Engineer: The target is a DUF1376 domain-containing protein from Mesorhizobium.

Target sequence: MSARTFTKVAPAVWRSRRFIGLPDEAKVGFLYLLSNAHVTSAGVYELPRGYACADLGWTDAAYASVLRELIEVGLIDHDPDGDVILIERWFRHNPPANDDHATGTRRRLQAIESDKLREKAVAAFDEANEIRIQREARKAAEKAAKVAGNSKSVAQLVGNTSRLMETRLMRGGGQ

Starting binder: DDDDFGASSDPNDPRYVYIPRGVFKGKPLSAEERREKWLELYKVVKSEYENNKPSKEAIEKFLAQ

Predicted complex (target, then binder):
Amino acid sequence: MSARTFTKVAPAVWRSRRFIGLPDEAKVGFLYLLSNAHVTSAGVYELPRGYACADLGWTDAAYASVLRELIEVGLIDHDPDGDVILIERWFRHNPPANDDHATGTRRRLQAIESDKLREKAVAAFDEANEIRIQREARKAAEKAAKVAGNSKSVAQLVGNTSRLMETRLMRGGGQ
Amino acid sequence: DDDDFGASSDPNDPRYVYIPRGVFKGKPLSAEERREKWLELYKVVKSEYENNKPSKEAIEKFLAQ
């Protein structure tokens, strides 16, 4: 590893009542769950509890207690049968950036062995990805409309005293 | 809404806080040392946010200690 990678945490986390009310150890736990080596673009991933405890320097009981607190405040979900962690609202902060990233994220989602958490994460992913796709389509349509409108406006200005005349006629008679 | 983690946030907002990935993994640290370093890292990250100076440089400086 020639360069360190980072997780970006949205500023809103630091103002969240769910986060602010946590004791410091639980805040540490949440930040760890956002940033450990197992985290993927899907925000849902397998994390064996022994690895987490070793990384954090915590006992099993301390880790379980922190997970319970994080679940209770609604910051994470957990499937203990497979040690699967889901970060709540992950895709609000980490939406797919483009089609290639979305494809990779969907592949990671399909690999999650917890049916419950996979289905939950897929639903959240599909919502975020559709918003991105619609936003990109709207921006493309606006760009195309401005180019077409500018061309029409120029042509209309050259001959367009008539359009203003037509508008006056239509405004006055276009009942 | 206090539950909204910035769904409408600018992805280039300079106030995003950085957390290093896989930090301390494989380091020859005792459990107590790891617990203490995680608490210290949390305080550095929190301070970066509170002072409106989120940067990777402060985190890298802490990690180089």

Analyst: All structures and binding changes here come from a model's predictions, not from measurements.

Engineer: Suppose the binder carries S8V/Y49H. Would it bind more poorly?

Analyst: No, it is predicted to bind better, and becomes the current lead. In the binder's first helix, Y49 only rests against target P11 and W14. Histidine keeps those contacts, reaches target V9 and A10, and hydrogen-bonds to W14 and the V9 backbone. The smaller, polar ring may suit this spot, but the mutations are not separated. Strand position 8 makes no steady contact either way.

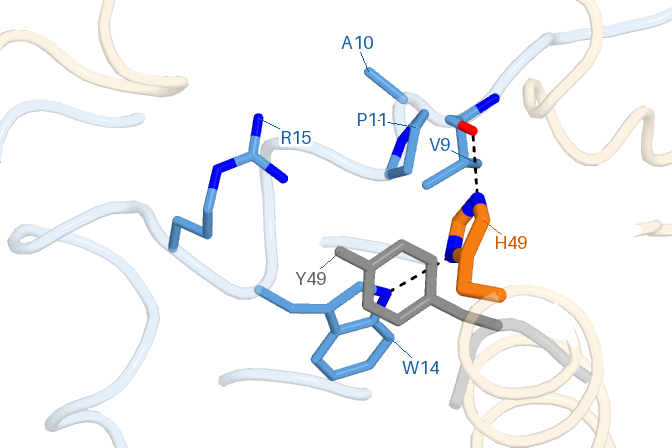
Y49H beside target V9, A10, P11 and W14, with the old side chain gray, the new one orange and target residues blue. Each close-up shows one of several predicted models, with close polar atoms joined by dashes; the text counts only contacts that most of the models share.

Engineer: Does R21E/L41I improve complementarity with the target?

Analyst: No, predicted binding worsens sharply. The binder's loop residue R21 hydrogen-bonds to target T5, F6 and T7, while its helical L41 lies against target L31. The variant cannot be placed reliably, so the cause is unclear.

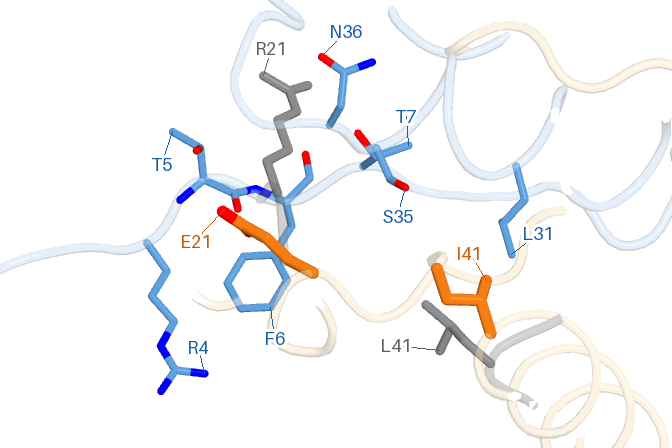
R21E/L41I laid onto the earlier pose, near target T5, F6, T7 and L31.

Engineer: Claim: S9N/P11K/R21G binds better than the current lead. Agree or disagree?

Analyst: Disagree; it is predicted to bind worse. Glycine keeps the backbone bond to target T5 but loses arginine's other contacts. Binder K11 gives up proline's backbone bond to target K8 and its contact with P95, while position 9 stays peripheral. Either loss could contribute.

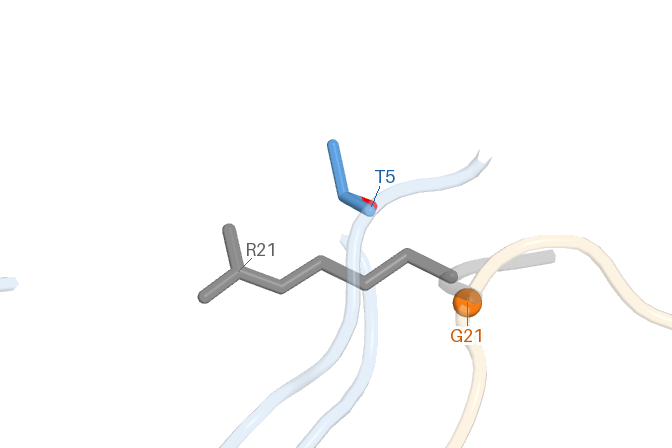
R21G at target T5, with the old binder laid onto the new pose.

Engineer: Would D13E/Y16R make a poorer binder?

Analyst: Yes, a poorer one in the model. The binder's loop residue Y16 covers target K8, V9 and A10 and hydrogen-bonds to H93. Arginine touches only K8, where a second positive charge may be unwelcome. Binder E13 sits more closely against target P11.

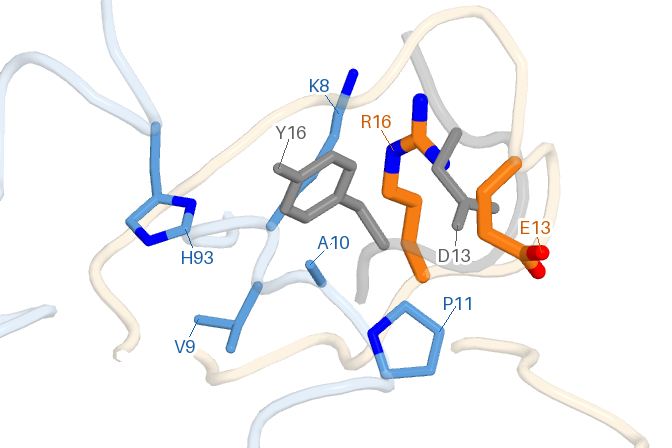
D13E/Y16R near target K8, V9, A10, P11 and H93.

Engineer: Does Y16Q/R34Y/R35W improve the fit?

Analyst: No, computed binding is essentially unchanged. In the binder's helix, R34 and R35 lose salt bridges to target D55 and E25, though both aromatics still touch those residues and binder K25 now pairs with D55. Glutamine 16 retains target K8 and A10. The gains may offset the losses.

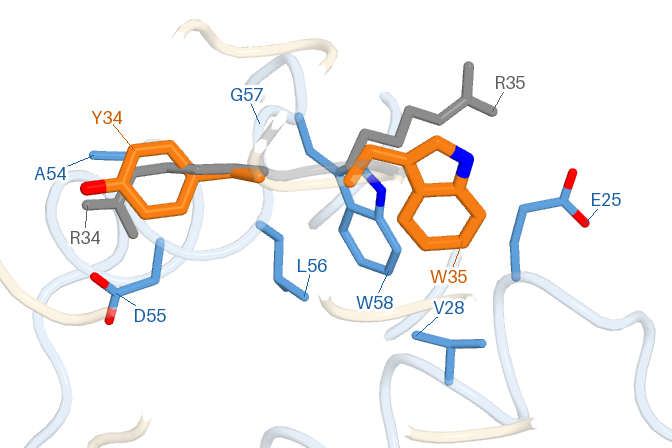
R34Y/R35W near target E25, V28, D55 and W58.

Engineer: Claim: D1E/K25D beats the current lead.

Analyst: Disagree; predicted binding is far worse, and the pose shifts. Binder K25, in a loop, grazes target D55, so aspartate puts two negative charges together. Repulsion is a plausible cause, although the binder's first residue also loses its faint contact with target R17.

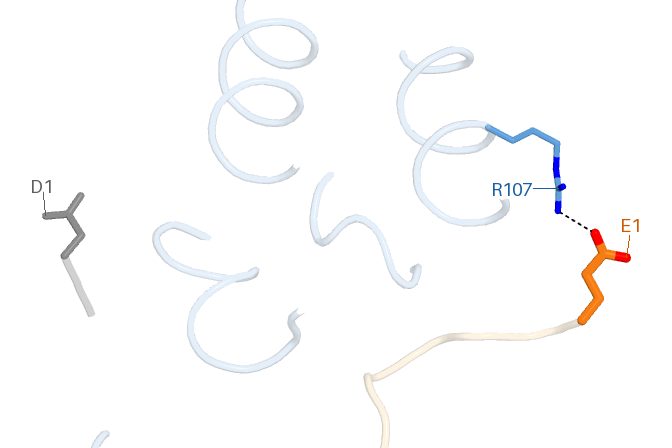
D1E and target R107, with the old binder laid onto the new pose.

Engineer: Suppose it carries V8K/R15A/K25R. Is it poorer?

Analyst: No, it is expected to be about as good. Binder R25 forms a salt bridge with target D55 and a hydrogen bond with H38. Alanine 15 keeps contact with target P11 and removes a charge near the target's own R15, while position 8 still lacks a steady partner. The appealing chemistry brings no net gain.

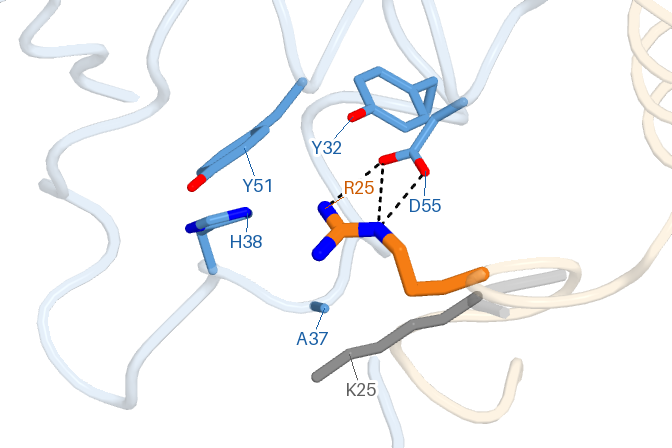
K25R near target H38 and D55.

Engineer: Does Y16I/R21E/V45L improve complementarity?

Analyst: No, modelled binding stays about level. Isoleucine 16 touches only target K8, and helix position 45 moves from target L31 to W14. Glutamate 21 hydrogen-bonds to target T5 and T7. It is tolerated here, which casts suspicion on L41I, or that pairing, in the second trial.

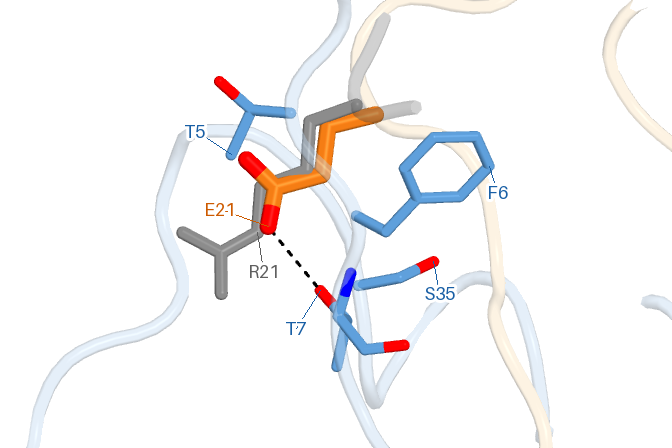
R21E near target T5, F6 and T7, with the old binder laid onto the new pose.

Engineer: Claim: R15I/R21L/R35M is a better binder.

Analyst: Disagree; the prediction is about equal. Leucine 21 covers target T5, F6, T7, S35 and V39, perhaps replacing polar bonds with packing. Methionine 35 loses the salt bridge to target E25 but keeps the backbone bond to L56. Isoleucine 15 only brushes target P11.

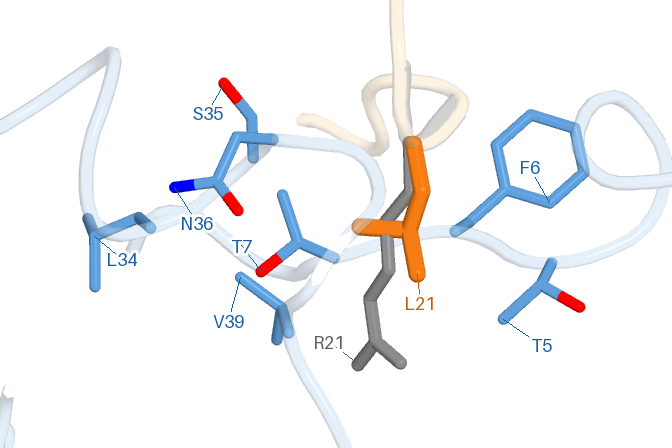
R21L among target T5, F6, T7, S35 and V39.

Engineer: Would V8S/E48L/H49Y weaken the binder?

Analyst: No, it is predicted to do about as well. Tyrosine 49 loses histidine's hydrogen bonds to target V9 and W14, serine 8 grazes target K8, and position 48 has no steady contact. This undoes both early mutations without a clear cost, which the contacts don't explain, so histidine's benefit remains uncertain.

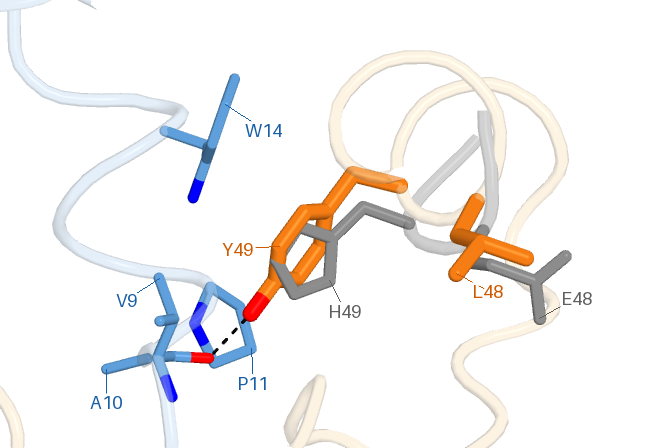
H49Y/E48L near target V9, A10, P11 and W14.

Engineer: Does D4N/R21K improve the interface?

Analyst: No, computed binding worsens. Near the binder's N-terminus, D4 hydrogen-bonds to target S16 and touches R18, whereas neutral asparagine only skims A12. Lysine 21 keeps target T5 and F6 but loses T7, S35 and V39. Either change could be responsible.

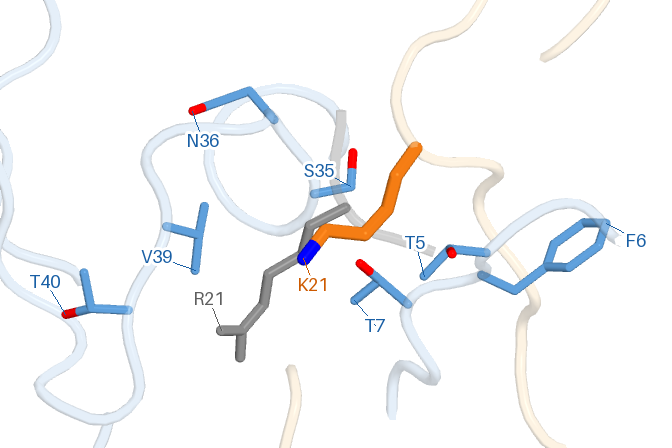
R21K near target T5, F6, T7, S35 and V39.

Engineer: Claim: D3L/A7L/K25A outperforms the current lead.

Analyst: Agree, it is predicted to bind better, and becomes the current lead. Binder D3 only grazes target R18, but leucine settles against V13 and S16. On the binder's first strand, L7 reaches target V39 and T40, where alanine has no steady contact. Binder D2 also gains a hydrogen bond to target H93, and D4 a salt bridge to K8. Position 25 stays marginal. Added nonpolar contact probably helps, though no mutation is isolated.

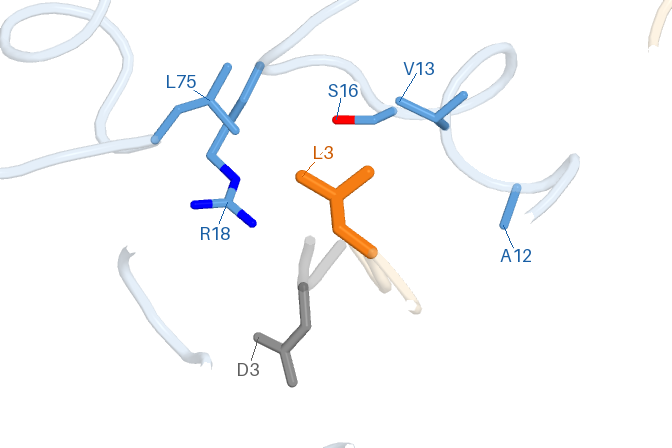
D3L near target V13, S16 and R18, with the old binder laid onto the new pose.

Engineer: Suppose V17A/A31P is added. Is binding poorer?

Analyst: No, about the same in the model. On the binder's second strand, position 17 bonds to target V9 through its backbone, which alanine does equally well. Proline 31, in the helix, touches target G57 more lightly than alanine.

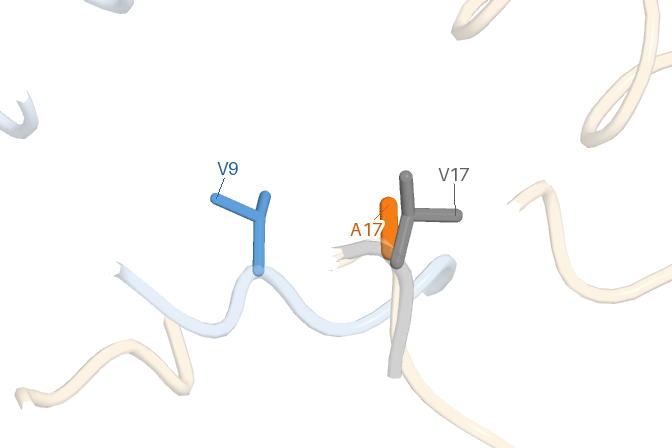
V17A beside target V9.

Engineer: Does L3W/G22L improve the fit?

Analyst: No, predicted binding falls steeply. Tryptophan 3 reaches target A12, V13, F30 and L34, but neighbouring binder D4 loses its packing against A10 and H93. Leucine 22 touches target A37 and loses glycine's backbone bond to S35. Bulk at either site may distort the local backbone.

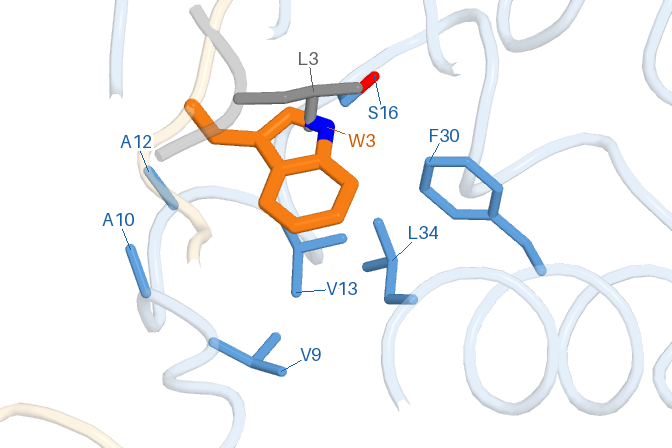
L3W near target A12, V13, F30 and L34.

Engineer: Claim: R21K/A31P binds better.

Analyst: Disagree; it is computed to be about equal. Lysine 21 keeps arginine's bonds to the target's T5 and V39 backbone, losing the one to A37, and proline 31 again skims G57. Lysine's tolerance here hints that D4N mattered earlier, though the lead has since changed.

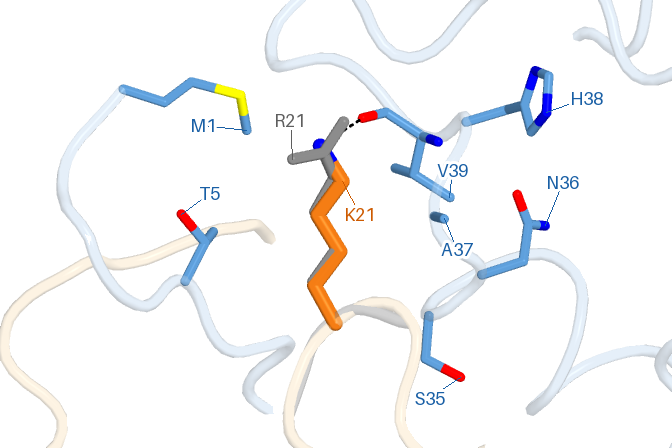
R21K near target T5, A37 and V39.

Engineer: Would L7A/R21Y make it poorer?

Analyst: Yes, the prediction is poorer. Alanine 7 gives up target V39 and T40. Tyrosine 21 packs broadly, against target T5, F6, T7, S35 and V39, but loses the bonds to the A37 and V39 backbone. This fits a useful role for L7 without proving it.

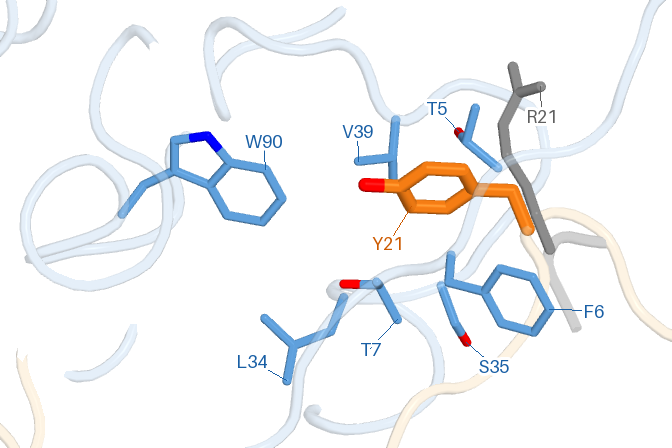
R21Y among target T5, F6, T7, S35 and V39.

Engineer: Does D4L/A31P/Y42L improve complementarity?

Analyst: No, expected binding barely moves. Leucine 4 loses the salt bridge to target K8 but keeps the backbone bond to A10. In the helix, leucine 42 still touches target D24, K27 and V28, losing W14, L31 and the hydrogen bond to D24. Proline 31 stays against target G57. The contacts don't explain why these losses cost so little.

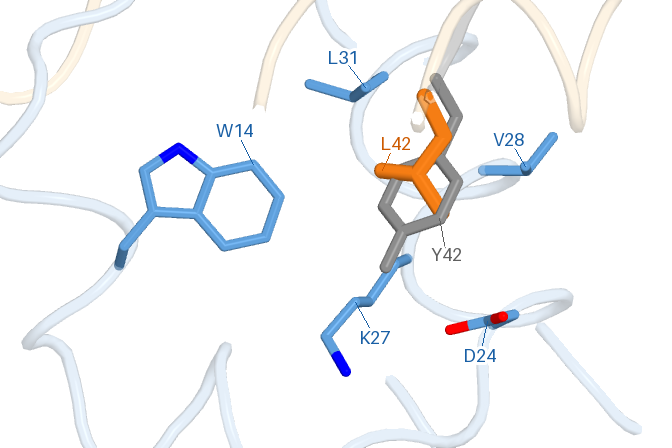
Y42L near target W14, D24, K27, V28 and L31.

Engineer: Which design is best overall?

Analyst: The one carrying D3L/A7L/S8V/K25A/Y49H. It has a confidently modelled interface and is predicted to bind far better than the start.

Final binder: DDLDFGLVSDPNDPRYVYIPRGVFAGKPLSAEERREKWLELYKVVKSEHENNKPSKEAIEKFLAQ

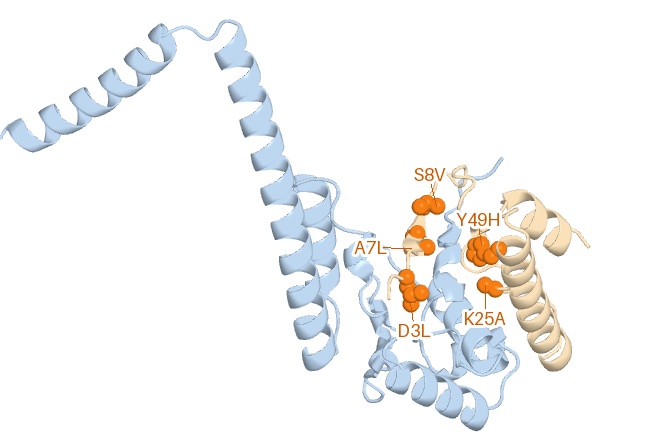
The final complex, with the target pale blue, the binder pale orange and side chains that differ from the start as orange spheres.

Engineer: What does this target want from a binder?

Analyst: The predictions favor backbone pairing along target T5 to A10, supplied by binder positions 4, 6, 8, 17, 19 and 21. Around this they favor nonpolar side chains: leucine at 3 for target V13, phenylalanine at 5 for F30, L34, I87 and W90, and leucine at 7 for V39. The binder's helix adds W38 against target Y32 and L56, and Y42 and H49 against W14, although 42 and 49 accept alternatives.

Binder position 21 tolerates positive, negative and aliphatic side chains in some combinations, and individual salt bridges often seem expendable. With the caution that mutations come in groups, the predictions favor keeping glycine at 22 and leucine at 41, and avoiding an acid at 25 near target D55, arginine at 16 near target K8, and tryptophan at 3.